Designing a minibinder against Gll2830

The target is the Gll2830 protein from Gloeobacterales: MSPMSSQSSLKPIAGAALIQEWLKAKLSERLKISTEEIDPEETFSSHGLSSAQALILLAQLEEWLDLHLSPTLFWNHPTLVSFSHRIAEEAAGPAHPKPDQGEPRWKR

The starting binder has 64 residues: NKEKRDEREFRELMKRLFPLYEELKRIIRNEDSDEEEFMRVVSRIENVLSRLEEVMREMRRRSQ

Predicted structure:
Amino acid sequence: MSPMSSQSSLKPIAGAALIQEWLKAKLSERLKISTEEIDPEETFSSHGLSSAQALILLAQLEEWLDLHLSPTLFWNHPTLVSFSHRIAEEAAGPAHPKPDQGEPRWKR
Amino acid sequence: NKEKRDEREFRELMKRLFPLYEELKRIIRNEDSDEEEFMRVVSRIENVLSRLEEVMREMRRRSQ
């Protein structure tokens, strides 16, 4: 069994850089700007992202990474870099089964 | 008195925000979701967030 197969049976730990790259792509698409125009040290709002648009990204991120995140998270982490680091910390939490999965762990 | 009113309004807006965020997540997860439903939920979220930001600004102004 390869390490990649082992990681695919559990949610892989997404590092801050991967999350930041994902967010840049989403910002570029949503705001119609190039990724080079995105300054990770500036706030989401300074790039023109509204608070509602930020919540949409948060929801997409929750689905992508299978996390539970507070809708107020961007108030404490308003820059791309700080937000991506906070999400990476959430993703790096202890491995555990999803509460909603019906299969026991021994079947995995 | 105004401080108490702002704090109450903040709490009421937060109570509205959390279910809307849960609804947004449900819609995003549903591949067949109606675009009109999505836009309605987003519009409600925008209204709640806009009011929350106003209340937070007023609360900050008074604490200074």

The site comprises helical target residues S51, A52, L55, I56, L58, A59, Q60, E62, E63 and W75, together with loop residues S50 and H68 through T72. Binder helix 1 runs from target T72 and W75, past P71 and L55, to E62 and Q60. Helix 2 meets target S51, A52, L55, I56 and W75. All structures and binding outcomes here are computed, not measured. Each step changes binder residues in the best design so far and is compared with that design.

Step 1. The changes are I45->P and E53->D, in helix 2, where I45 rests against target A52 and E53 hydrogen-bonds to target S51. The calculation disfavors the pair. D53 still bonds to S51, now through its backbone too, but P45 has no lasting contact and binder E46 loses A52. Proline lacks a backbone NH and may distort the helix.

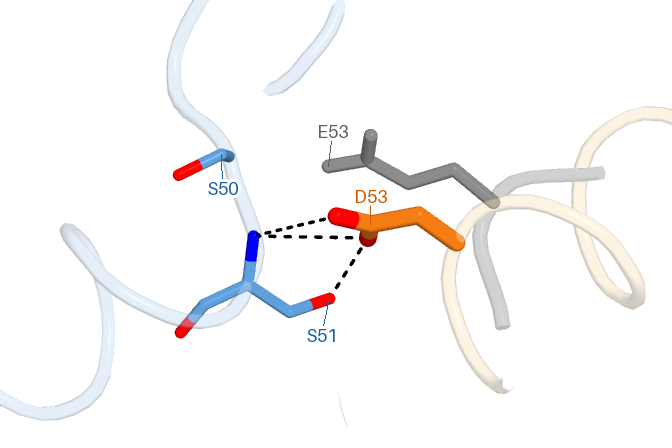
E53->D near target S50 and S51, with the old binder overlaid on the new pose; old side chains are gray, new ones orange and target residues blue. Throughout, dashed lines are the polar contacts of just the one model drawn; the text goes by what most predictions agree on, which may be fewer bonds.

Step 2. K25->L replaces a helix 1 lysine that lies against target A59 and forms a salt bridge with E62, while L49->Y replaces a helix 2 leucine touching target S51, A52 and L55. This is a far poorer predicted binder. L25 keeps its neighbors but cannot pair with a charge. Y49 gives up A52 and hydrogen-bonds to W75, and binder Y21 loses target L55. The missing salt bridge and the bulkier ring could both contribute.

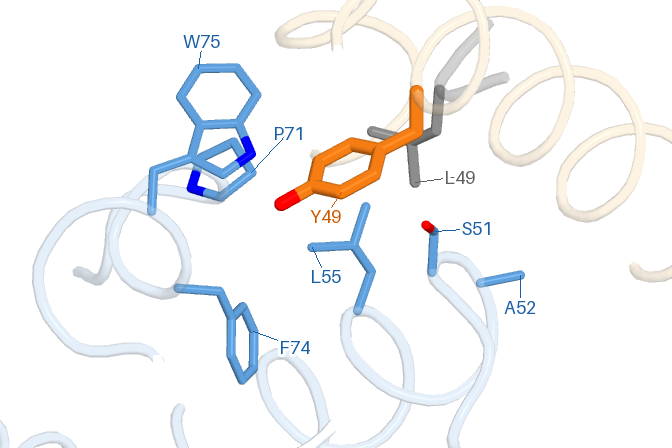
L49->Y among target S51, A52, L55 and W75.

Step 3. F18->H alters a helix 1 ring sitting on target P71, and E54->R alters a helix 2 residue with no regular target contact. The variant comes out behind in the prediction. H18 still meets P71, and R54 makes no lasting contact. A more polar ring may suit the nonpolar proline less well, though the contacts do not show a cause.

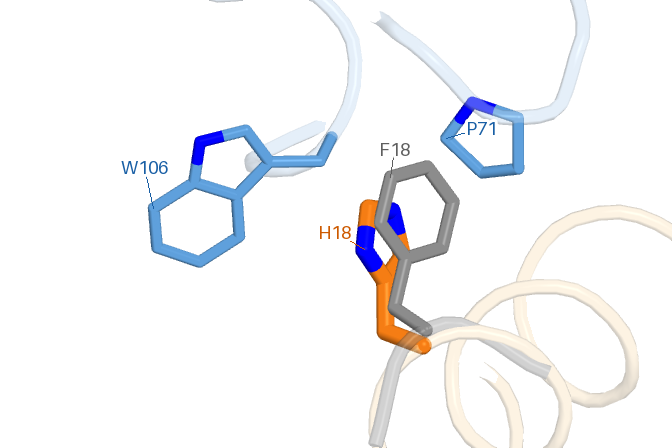
F18->H with target P71 and W106.

Step 4. E3->L in helix 1 and M39->R in helix 2 change residues that make no consistent contact with the target. The prediction is essentially unchanged, and neither change is kept. The new side chains also stay off the target, which probably explains the tolerance.

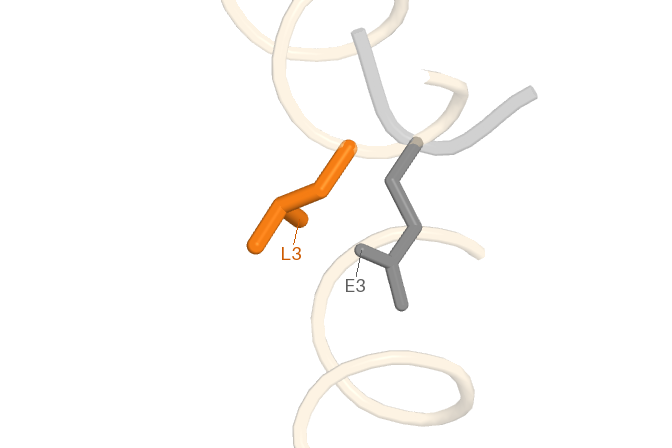
E3->L, with no target residue near enough to draw.

Step 5. Next come I28->M and L49->T. I28, in helix 1, touches target Q60, and L49 covers target S51, A52 and L55. The variant is about level by the score and is not adopted. M28 adds I56 and A59 to its contacts, whereas T49 retains only S51. A gain at one position may offset a loss at the other.

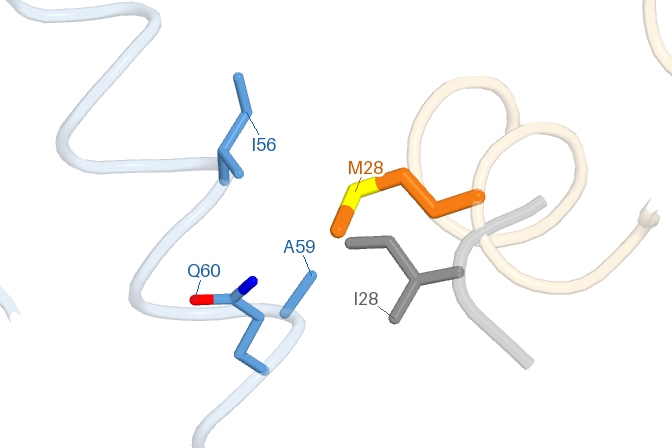
I28->M beside target I56, A59 and Q60.

Step 6. K25->H alters the salt-bridge partner of target E62, and V42->W enlarges a helix 2 residue that only grazes target I56. A much weaker binder is expected. No reliable binding pose emerges, so new contacts cannot be assigned. Histidine is short and mostly neutral, and tryptophan may crowd the interface.

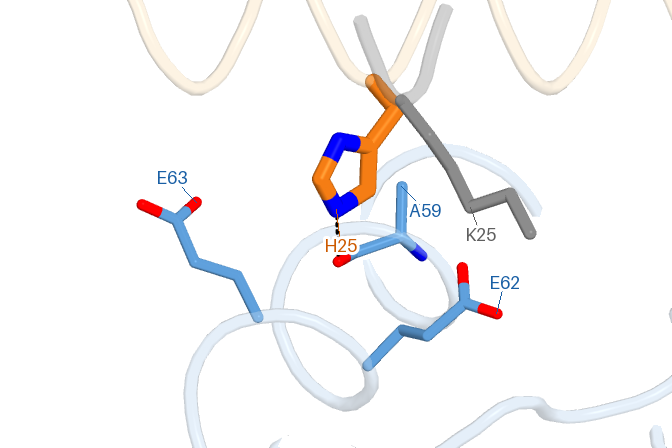
K25->H with target A59, E62 and E63.

Step 7. L17->Q changes a helix 1 contact with target P71, and E53->D shortens the hydrogen-bond partner of target S51. The calculation strongly disfavors this variant and cannot place it with confidence. D53 allowed a defined pose in step 1, so suspicion falls on the polar glutamine facing P71.

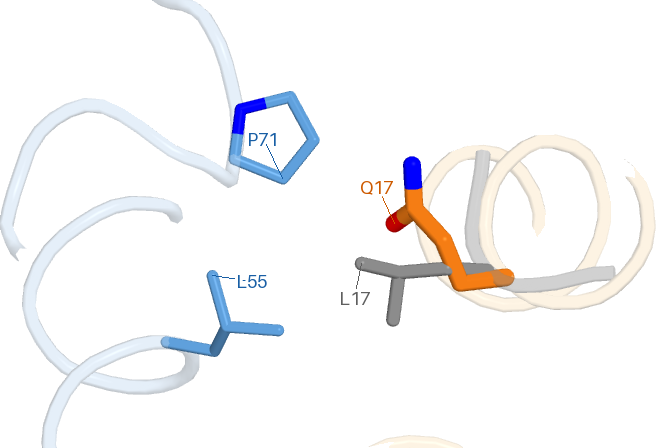
L17->Q near target L55 and P71, overlaid on the earlier design's pose.

Step 8. V42->I extends the valine that brushes target I56, and L49->A trims the leucine on target S51, A52 and L55. The prediction hardly moves, so the starting design stays. I42 reaches A52, and A49 touches W75 instead of leucine's partners. Binder L17 gains target L55 and W75, while binder E53 loses its bond to S51. Such repacking may compensate for the smaller side chain.

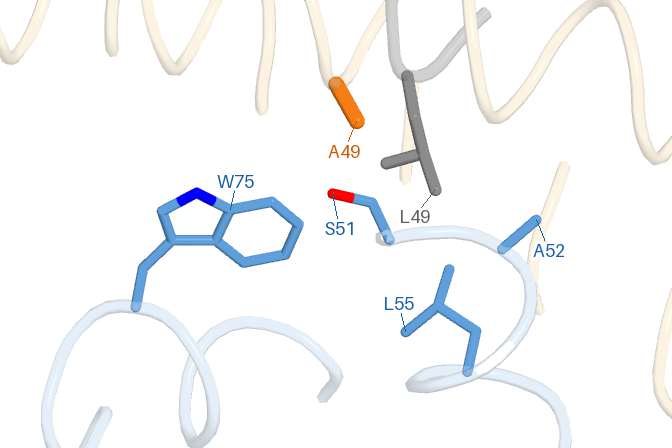
L49->A with target S51, A52, L55 and W75.

Step 9. The changes are Y21->K and I45->L. Y21, in helix 1, spans target L55, L58, A59, E62 and P71 and hydrogen-bonds to E62; I45 touches target A52. The result is markedly inferior by the score. K21 forms a salt bridge with E62 and bonds to the backbone of target L69, but loses L58, A59 and P71. L45 moves to L55, and binder E22 now lies near the like-charged E62. A new salt bridge seemingly cannot replace the ring's broad packing.

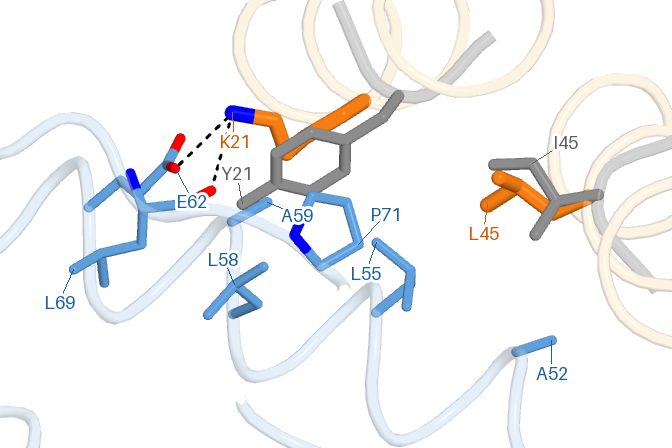
Y21->K and I45->L among target A52, L55, L58, A59, E62 and P71.

Step 10. M14->H replaces a helix 1 methionine lying on target T72 and W75, and K25->E reverses the charge paired with target E62. The variant falls far behind in the prediction, and its pose is uncertain. Glutamate would be expected to repel E62, and histidine may cover W75 less well than flexible, nonpolar methionine.

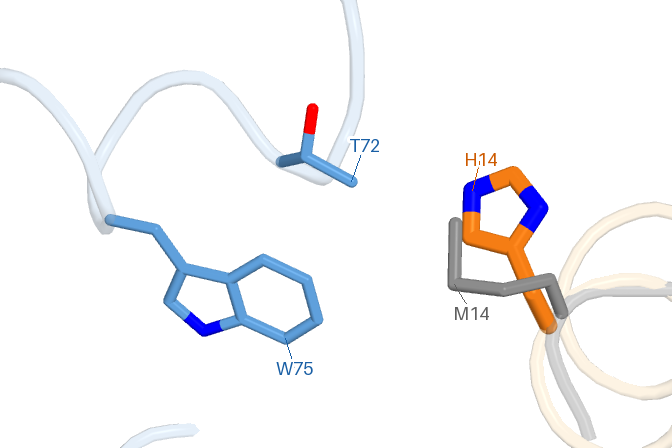
M14->H near target T72 and W75, overlaid on the earlier design's pose.

Step 11. L17->Y and K25->Y put aromatic rings where the binder meets target P71 and target A59 and E62, respectively. Predicted binding is much poorer, with no dependable pose. Tyrosine cannot supply the lysine's charge, and it may be too bulky at position 17.

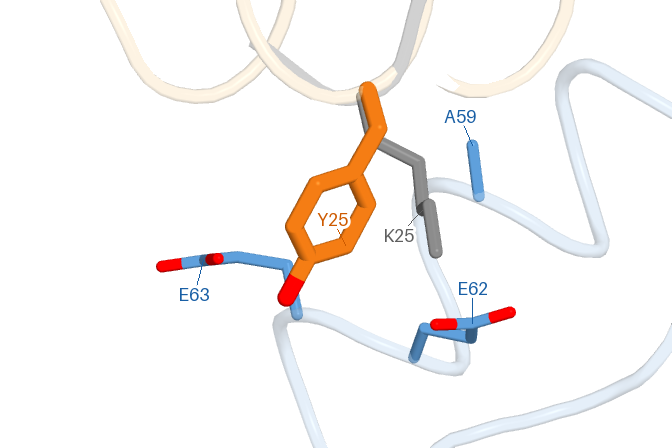
K25->Y near target A59, E62 and E63, overlaid on the earlier design's pose.

Step 12. F18->Y adds a hydroxyl to the ring on target P71, and R29->Y replaces a helix 1 arginine in marginal contact with target E63. This design is inferior by the score. Y18 keeps P71, while Y29 lies against E63 and hydrogen-bonds to the backbone of target A59. These contacts do not explain the decline, though losing positive charge near an acidic patch might.

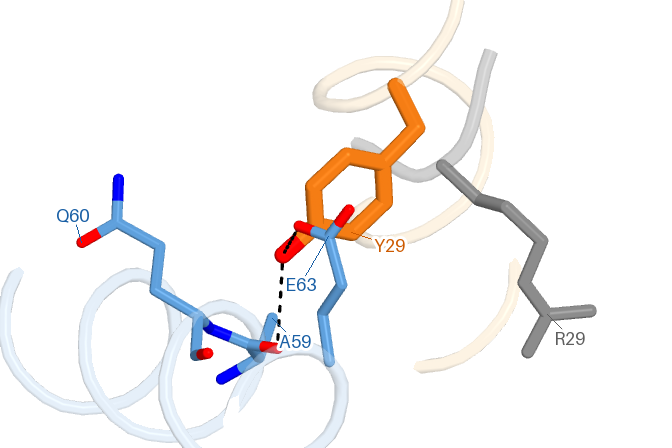
R29->Y with target A59, Q60 and E63.

Step 13. K25->N and R29->Q substitute amides for the basic residues facing target E62 and E63. The expected result is a far weaker binder, and no trustworthy pose is found. Neutral amides can form hydrogen bonds, but probably cannot replace the attraction to these glutamates.

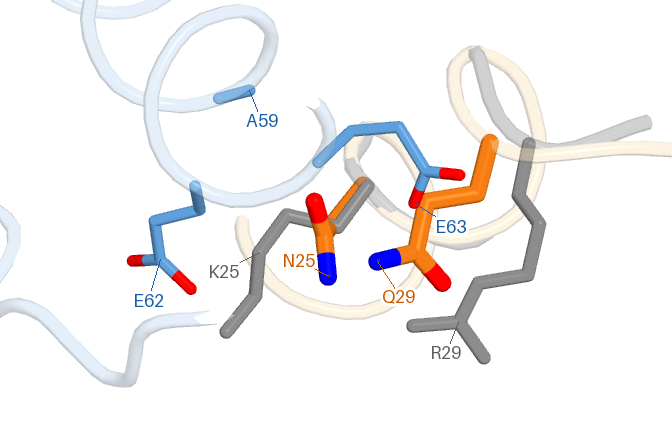
K25->N and R29->Q near target A59, E62 and E63, overlaid on the earlier design's pose.

Step 14. K2->E changes a helix 1 residue with no lasting target contact, and I28->M changes the residue touching target Q60. The calculation favors the pair, which becomes the best design so far. E2 stays off the target, while M28 reaches I56, A59 and Q60, as in step 5. Wider nonpolar packing by the longer side chain is a plausible reason, although an effect of E2 cannot be excluded.

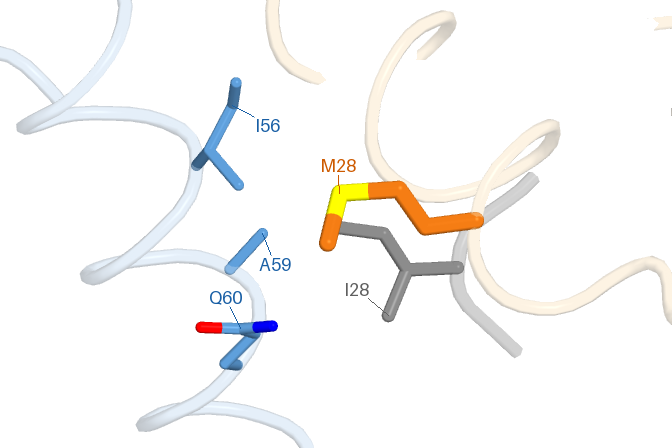
I28->M against target I56, A59 and Q60.

Step 15. K25->F replaces the lysine paired with target E62, and F38->T removes a helix 2 ring resting on target I56. The variant comes out far behind in the prediction and has no clear pose. Phenylalanine cannot form the salt bridge, and small threonine probably leaves I56 less covered.

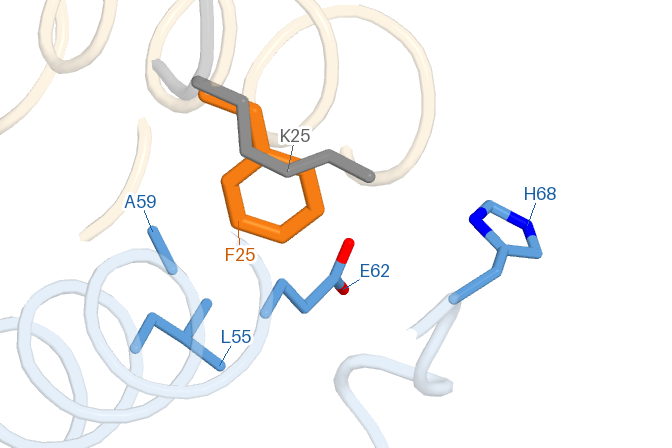
K25->F near target L55, A59, E62 and H68, overlaid on the earlier design's pose.

Step 16. I45->L and E53->D change the contacts with target A52 and S51, respectively. This is a better predicted binder, and both changes are kept. L45 shifts onto target L55, and D53 makes no persistent contact. Leucine suits helices and may pack better on L55 than isoleucine does on little A52, but neither change is tested alone. Both appeared in disfavored pairs earlier, so a pair's outcome is no verdict on each member.

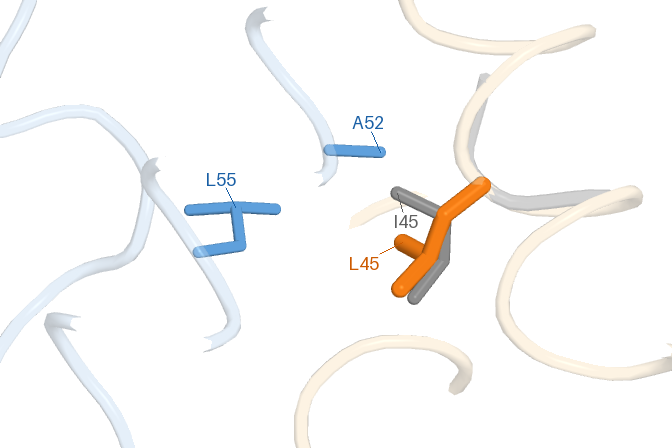
I45->L with target A52 and L55.

The best design overall carries K2->E, I28->M, I45->L and E53->D. It is expected to bind more strongly than the starting design, and its interface is modelled with confidence.

Its sequence is: NEEKRDEREFRELMKRLFPLYEELKRIMRNEDSDEEEFMRVVSRLENVLSRLDEVMREMRRRSQ

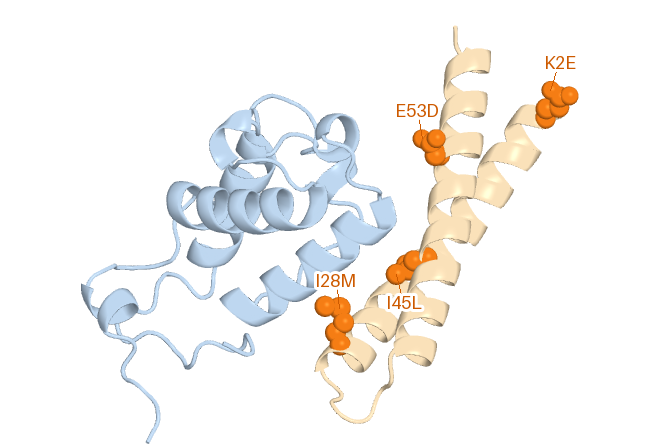
The final complex, with the target pale blue, the binder pale orange and the changed side chains as orange spheres.

The predictions favor a mostly nonpolar binder face with a positive charge opposite target E62. On helix 1, Y21 supplies a broad ring over target L55, L58, A59 and P71, plus a hydrogen bond to E62, while K25 supplies the salt bridge. Every variant replacing K25 fares far worse, although each also carries a second change. Nonpolar L17 and F18 cover target P71, and M14, with L52 and M56 of helix 2, covers target W75.

Around target L55 and I56, the favored design uses hydrophobic binder residues L24, M28, F38, L45 and L49. Smaller residues at position 49 are tolerated in the pairs tried, and a lasting bond from position 53 to target S51 appears dispensable. With the caution that all changes come in pairs, the predictions argue against proline within helix 2, more polar side chains facing target P71 or W75, losing the ring at binder position 21, and neutral or acidic residues at position 25.